# Designing a minibinder against ABC-three component system middle component 2

The target is ABC-three component system middle component 2, from Microbacteriaceae.

Target sequence: MKSPEVPLIPTHDLDGQVSFRAAQLLLGFSVAAQLSVQLPTTDRVATYDFFTAYPFAVLSGDNVGDQRDALRLELVGYSRGQLSYASLGHRFVSRRERIRADLAFLVARGLIAIGEEAFVITDAGEGVADQLQTAYADAYRLAAEIVLVRLSRLSDRALREASARWAGTHWLMLDLFDDVVRPEIGD

Starting binder: MTPKVRKELQDLAEEMFLAAVDVAKGIDVEANKAKLKRLFARLKQLAADNPSEVDEEMRPYLNMFPD

Folding the sequences together gives this model.
Amino acid sequence: MKSPEVPLIPTHDLDGQVSFRAAQLLLGFSVAAQLSVQLPTTDRVATYDFFTAYPFAVLSGDNVGDQRDALRLELVGYSRGQLSYASLGHRFVSRRERIRADLAFLVARGLIAIGEEAFVITDAGEGVADQLQTAYADAYRLAAEIVLVRLSRLSDRALREASARWAGTHWLMLDLFDDVVRPEIGD
Amino acid sequence: MTPKVRKELQDLAEEMFLAAVDVAKGIDVEANKAKLKRLFARLKQLAADNPSEVDEEMRPYLNMFPD
């Protein structure tokens, strides 16, 4: 039995190793630097990183721009896939919960720095990203470019609302708050 | 993927990443480049020795790093 699709980019990041996630983040930071896109908050970094892994979520329109970008992603090995959209909300929340630790990992190794107004990739961070010259890494860079161009123009409020719509997190956000207030860890 | 194979995969990924960091910082560059080649060969061998475990979780590790 074959899986319906085997995407080039990972469809799950639940148990991903921190070094692999760090490599993905560095690819995103490198693209942001090339585009002169600021990365001012952990929320923005986590949101951009999540949608870079699931870029078709932000390409839902019938306009020429969305269709062109979707084709570009398919040509480099992304697949629209059979992913359950209900599970995207859980992945969105999970990735946001890990982002602070992942950024600390990068800071501790001197690959990004905490600037006055934004996170900034260092020369060493670019050096690591530059060593990742594979079809996988290049596809991730293209997805990051598409995501950063589209999402960086949104205000914090607009981004939050759009992200909730794209990831289907409105119901999950309510459940998450309920879980935090009344933790339901096993008996 | 079994917990043993997953752990070995994760350990290899960590070692490769840290060697790449050293290369980027100019620390023992030729030694670390040689280390990266050995680590990638071990990664390929892990997949070859465990063909039934090459799945959506393992495949990105095999494809992220150059040989």
């Amino acid at each position: 039995m074959k899986s319906p699709e085997v995407p080039l980019i990972p469809t799950h990041d639940l148990d991903g190793q921190v070094s692999f996630r760090a490599a993905q983040l560095l690819l995103g930071f490198s693209v942001a630097a090339q585009l002169s896109v600021q990365l001012p908050t952990t929320d923005r970094v986590a949101t951009y990183d999540f949608f870079t892994a699931y870029p078709f979520a932000v390409l839902s329109g019938d306009n020429v721009g969305d269709q062109r970008d979707a084709l570009r992603l398919e040509l480099v090995g992304y697949s629209r896939g059979q992913l359950s959209y209900a599970s995207l909300g859980h992945r969105f929340v999970s990735r946001r919960e890990r982002i602070r630790a992942d950024l600390a990992f990068l800071v501790a190794r001197g690959l990004i720095a905490i600037g006055e107004e934004a996170f900034v990739i260092t020369d060493a961070g670019e050096g690591v990203a530059d060593q990742l010259q594979t079809a996988y890494a290049d596809a991730y860079r293209l997805a990051a470019e598409i995501v950063l161009v589209r999402l960086s123009r949104l205000s914090d409020r607009a981004l939050r609302e759009a992200s909730a719509r794209w990831a289907g997190t409105h119901w999950l956000m309510l459940d998450l708050f309920d879980d935090v207030v009344r933790p339901e860890i096993g008996d | 993927m079994t917990p043993k194979v997953r752990k070995e995969l994760q350990d290899l990924a960590e070692e490769m990443f840290l060697a790449a960091v050293d290369v980027a910082k100019g620390i023992d560059v030729e030694a670390n480049k040689a280390k990266l080649k050995r680590l990638f060969a071990r990664l390929k061998q892990l997949a070859a020795d465990n063909p039934s475990e090459v799945d959506e979780e393992m495949r990105p590790y095999l494809n992220m790093f150059p040989d």

Every structure and outcome here is a computed prediction, and none rests on a binding measurement.

1. What happens when the binder takes Y61D and M64F together? The design ranks far worse than the starting binder, which remains the incumbent. Tyr61, in helix 3, originally lies against the target's Gln17 and Phe20 and hydrogen bonds to the Gln17 backbone. Met64, in the loop that follows, nestles among target Phe20, Ala23, Leu27, Leu132 and Tyr136. The variant cannot be placed reliably, so its contacts are unknown. A charge beside Phe20 or a rigid ring in place of flexible methionine could each be responsible.

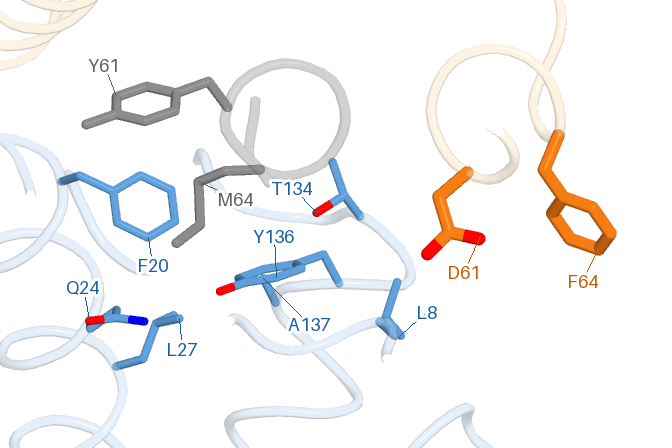
M64F and Y61D overlaid on the earlier pose near target Phe20, Leu27 and Tyr136, with old side chains gray, new ones orange and target residues blue. Each close-up shows one of several predicted models, with close polar atoms joined by dashes; only those that persist from model to model count as bonds in the text.

2. How do F17Y and A20H fare in helix 1? They bring a large predicted loss and are dropped. The binder's Phe17 sits in a mostly nonpolar pocket formed by target Ser19, Ala22, Ala23, Leu26, Phe105 and Leu111, while the backbone of its Ala20 hydrogen bonds to target Gln131. No trustworthy binding mode emerges after the change. Burying a hydroxyl in that pocket may be costly, and histidine may crowd a spot that fits alanine.

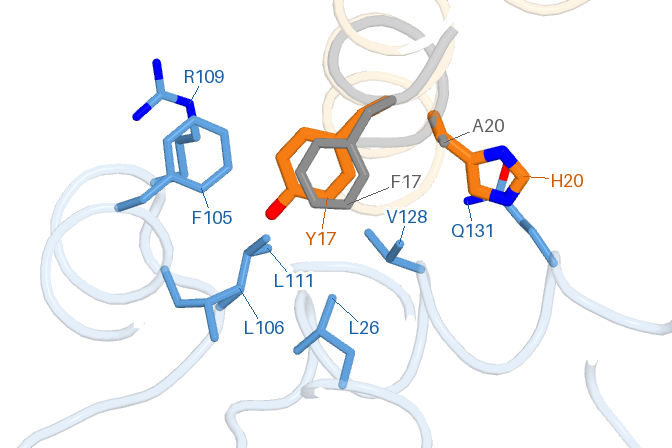
F17Y and A20H overlaid on the earlier pose, with target Leu26, Phe105, Leu111 and Gln131.

3. What about Q10M with E14P, earlier in the same helix? This design also ranks far below the incumbent. The binder's Gln10 rests on target Gln17, and its Glu14 only grazes Gln17 and Ser19. The variant's placement is too uncertain to describe, and these light contacts hardly account for the result. Proline lacks the backbone NH that a helix needs, so distortion of helix 1 is plausible, though Q10M may contribute.

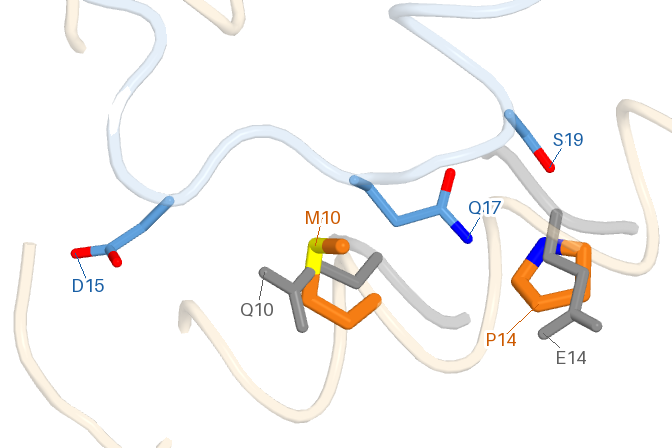
Q10M and E14P overlaid on the earlier pose beside target Asp15, Gln17 and Ser19.

4. What do F17M and K25V do? The result is expected to be a much weaker binder, and is not kept. Besides removing the ring from the pocket around target Leu26 and Phe105, the pair removes the binder's Lys25, which hydrogen bonds to the backbone of target Arg109 and leans on Ala124. Again no dependable pose is found. Methionine may fill the pocket less well than phenylalanine, while valine cannot make the side-chain hydrogen bond and is a poorer helix former.

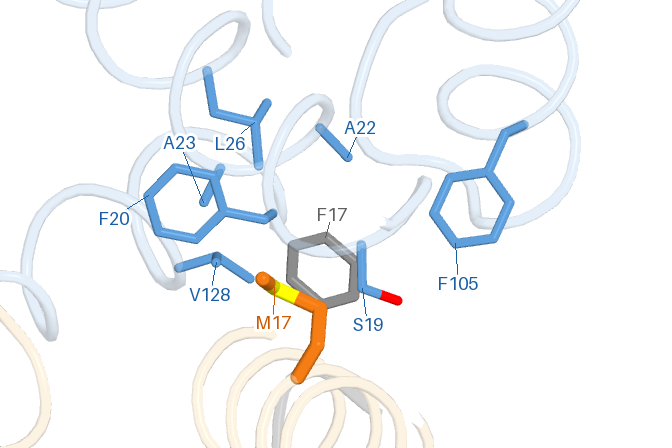
F17M overlaid on the earlier pose among target Ala22, Ala23, Leu26 and Phe105.

5. How does the binder respond to V23I and R59Y? It ranks better, and this design becomes the incumbent. In helix 1, Ile23 meets target Gln131 just as valine did, with one more carbon. In helix 3, Arg59 lay against target Val6, whereas Tyr59 meets Tyr136, and the binder's neighboring Pro60 loses touch with target Pro10. Aromatic contact could help, but later models of the incumbent put Tyr59 by Val6, so that explanation is tentative. Neither mutation can be credited separately.

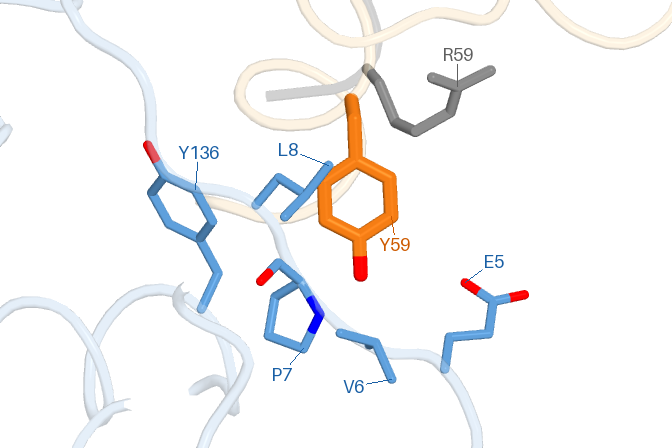
R59Y with target Val6, Pro7, Leu8 and Tyr136.

6. What is the effect of A13F alone? It gives a predicted gain and is carried forward in the new incumbent, alongside V23I and R59Y. The binder's Ala13, one helical turn from its Phe17, only brushed target Gln17 and Ser19. Phenylalanine reaches far enough to settle against target Ser19 and Phe20. With a single mutation the credit is clear, and the likely reason is that the ring covers nonpolar surface that alanine could not reach.

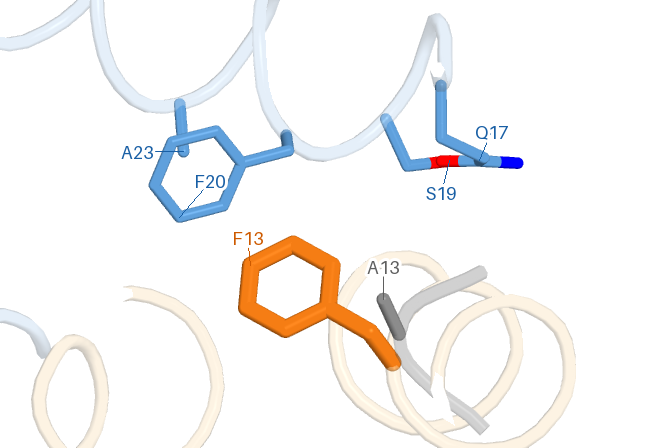
A13F beside target Gln17, Ser19, Phe20 and Ala23.

7. Does L36M, in helix 2, make a difference? The ranking is about the same, and the incumbent stays. Leu36 skims target Gln131, and Met36 makes no consistent contact with the target. Elsewhere, the binder's Glu14 comes to rest on target Ser19. Swapping similar hydrophobic side chains at the edge of the interface appears to matter little.

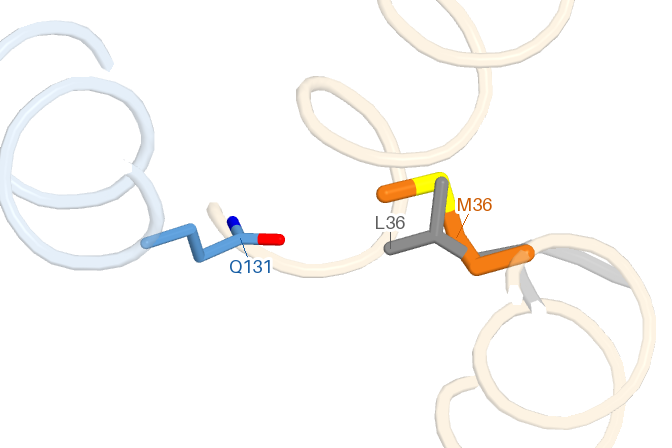
L36M near target Gln131.

8. Where do N63Y and M64A leave the design? It ranks far worse, so both are discarded. Asn63, in helix 3, touched target Tyr136 and made a backbone hydrogen bond to Thr134, but Tyr63 has no lasting contact. Ala64 gives up methionine's pocket and its own bond to Thr134, and merely grazes target Gln131 and Gln133. The binder moves, its Phe13 leaving target Ser19 and Phe20 and its Tyr61 also leaving Phe20. Emptying the pocket probably removes an anchor, although the bulky tyrosine may share the blame.

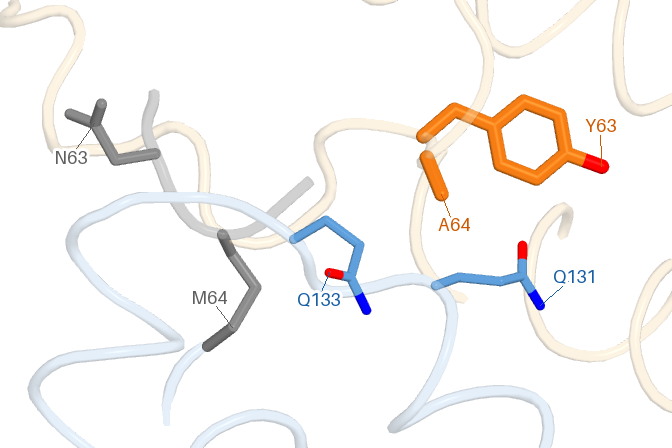
M64A and N63Y near target Gln131 and Gln133, with the old binder overlaid on the new pose.

9. What comes of I27E and L36K? There is no real predicted change, and the incumbent is retained. Binder position 27, in a loop, has no regular contact with the target as either residue. Lys36 forms a hydrogen bond to target Gln131, and the binder's Tyr61 picks up contact with target Gln17. A hydrogen bond at an exposed edge competes with water, which may be why this one brings no evident advantage.

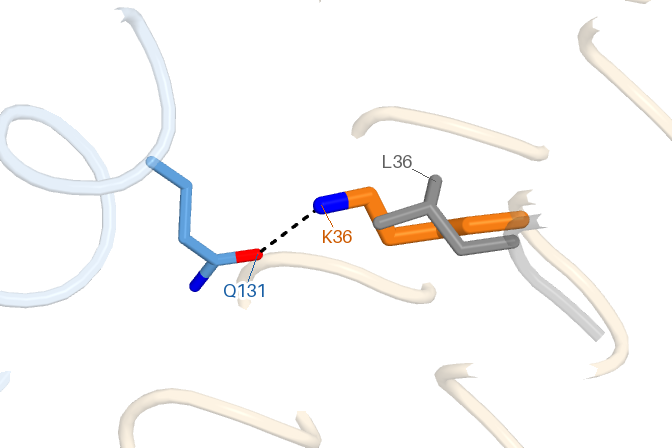
L36K with target Gln131.

10. What if P60A replaces the proline in helix 3? The design ranks level with the incumbent and is not adopted. Ala60 touches target Phe20 and Tyr136 as proline did, and the binder's Glu56 gains a contact with target Thr11. A small nonpolar side chain seems sufficient here, even without proline's rigid ring.

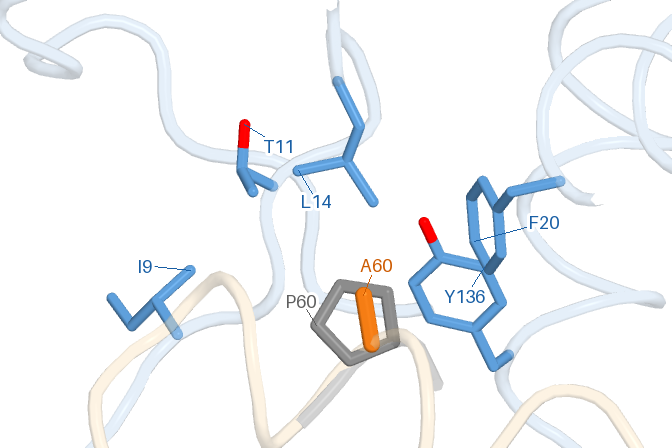
P60A among target Ile9, Thr11, Phe20 and Tyr136.

11. How do K25R and E56S compare with the incumbent? They are expected to bind about equally well and are left behind. Arg25 keeps lysine's hydrogen bond to the backbone of target Arg109 but loses the contact with Ala124. In a binder loop, Ser56 gives up glutamate's faint contact with target Ile9. Either long, basic side chain can apparently supply the donor at position 25.

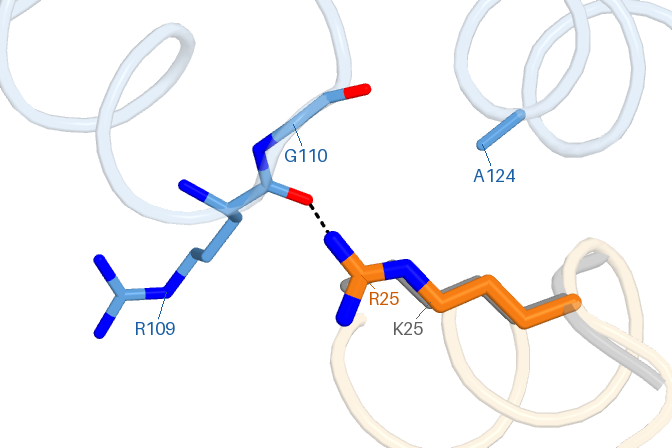
K25R with target Arg109, Gly110 and Ala124.

12. What follows from pairing P60L with M64T? The predicted loss is large, and the incumbent stands. Leu60 keeps target Phe20 and Tyr136, and adds Leu132 and a backbone hydrogen bond to Thr134. Of methionine's partners, however, Thr64 retains only Leu132, and the binder's Tyr61 comes away from Phe20. New contacts from binder Gln10, Leu18 and Glu56, to target Gln17, Arg109 and Pro10 respectively, do not compensate. Short, polar threonine probably cannot fill the pocket, though leucine may also disturb the fit.

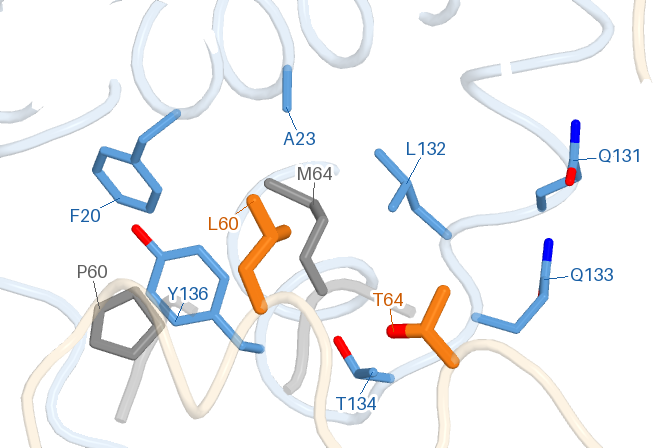
M64T and P60L near target Phe20, Leu132, Thr134 and Tyr136, with the old binder overlaid on the new pose.

13. Do L18N and P66V shift the ranking? Hardly at all, so neither is carried forward. In helix 1, Leu18 has only a marginal contact with target Arg109 in the incumbent, and asparagine loses it. Near the binder's C-terminus, Val66 keeps proline's contact with target Thr134 and adds Gln133. Both positions seem peripheral enough to accept these changes.

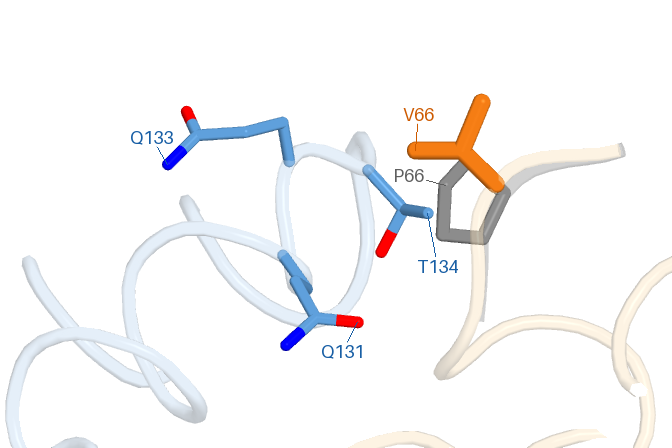
P66V beside target Gln131, Gln133 and Thr134.

14. What is the outcome of Y59K and N63G in helix 3? Predicted binding is essentially unchanged, and the incumbent holds. Lys59 lies on target Val6, as Tyr59 does in this comparison. Gly63 loses target Tyr136 but preserves the hydrogen bond to Thr134, which needs only the backbone. Neither original side chain looks essential, which further cautions against crediting the tyrosine for the gain in design 5.

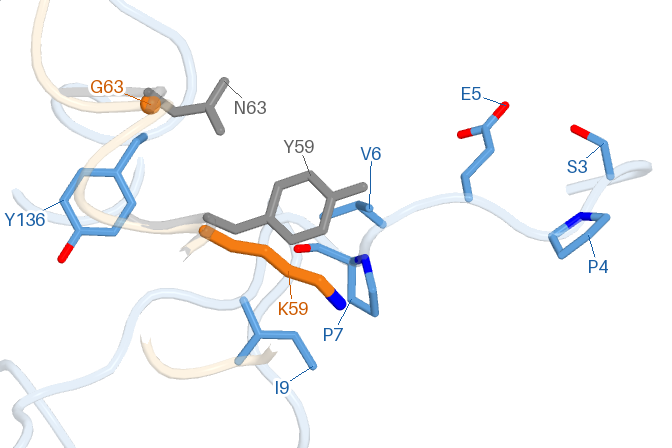
N63G and Y59K with target Val6, Pro7, Ile9 and Tyr136.

15. How does F17Y fare when its partner is E56Q? The design is expected to be a far weaker binder and is set aside. Tyr17 keeps none of phenylalanine's pocket contacts, and Gln56 loses the slight touch on target Ile9. The binder is repositioned, and its Met64 parts from target Ala23. Since position 56 accepted serine in design 11, and F17Y also appeared in design 2, the tyrosine is the likelier cause. Its hydroxyl may find neither room nor a bonding partner in the pocket.

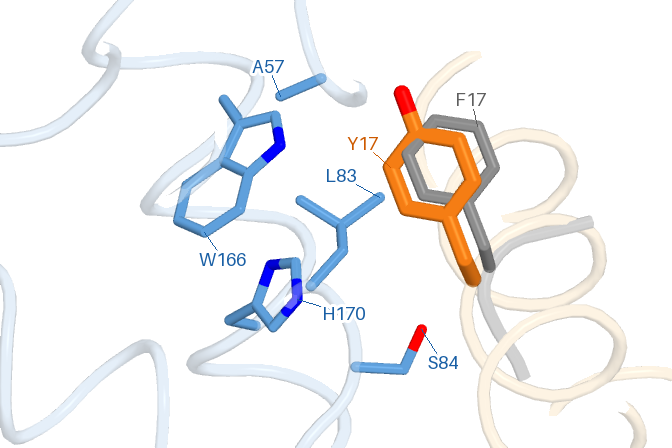
F17Y with target Ala57, Leu83, Trp166 and His170, the old binder overlaid on the new pose.

16. What does D55S do in the loop before helix 3? It leaves the ranking about where it was and is not kept. Neither aspartate nor serine engages the target steadily, although the binder's Glu14 gains contact with target Ser19. The negative charge at this position appears dispensable.

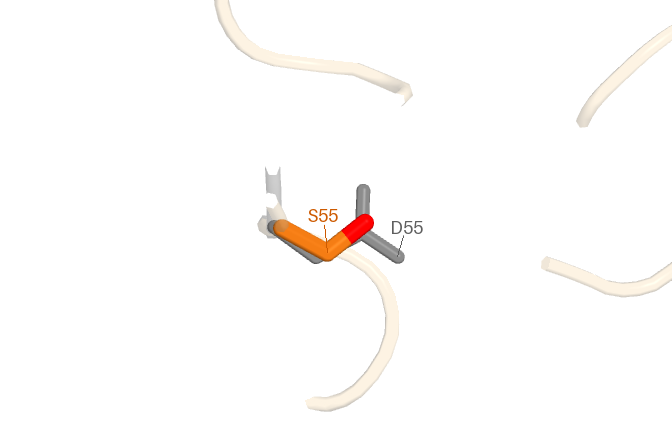
D55S, with no target residue close enough to be drawn.

The best overall is design 6, which carries A13F, V23I and R59Y. It ranks far better than the starting binder, and its interface is predicted with confidence.

Final binder: MTPKVRKELQDLFEEMFLAAVDIAKGIDVEANKAKLKRLFARLKQLAADNPSEVDEEMYPYLNMFPD

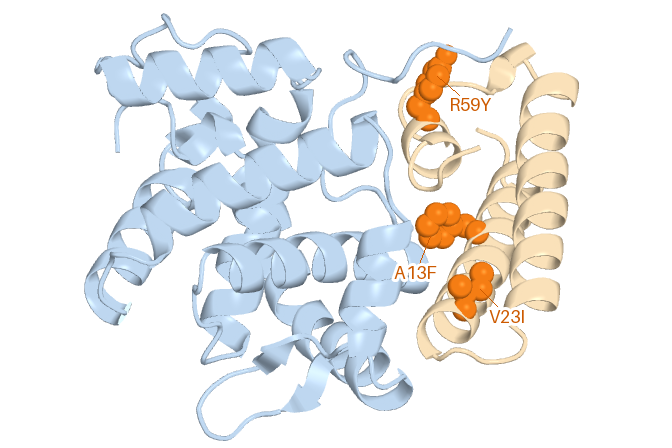
The final complex, with the target pale blue, the binder pale orange and the side chains that differ from the start as orange spheres.

The predictions favor a binder with two hydrophobic anchors: Phe17 in the pocket around target Leu26, Phe105 and Leu111, and Met64 among target Phe20, Ala23, Leu27, Leu132 and Tyr136. Every design that changed either ranked far worse, although each carried a second mutation. An aromatic ring at binder position 13, against target Ser19 and Phe20, is the one improvement traced to a single change.

Around these, the favored binder keeps Tyr61 on target Phe20, a small nonpolar residue at 60, and compact Val21 and Ala24 against target Val128. Lysine or arginine at 25 bonds to the target's Arg109 backbone, while the backbone at binder positions 20, 63 and 64 bonds to target Gln131 and Thr134. Ile23 and Tyr59 help as a pair, and positions 18, 27, 36, 55, 56, 59 and 66 accepted substitutions. The results argue against tyrosine or methionine at 17, a short or rigid side chain at 64, and, less certainly, aspartate at 61, histidine at 20, valine at 25 or proline within helix 1.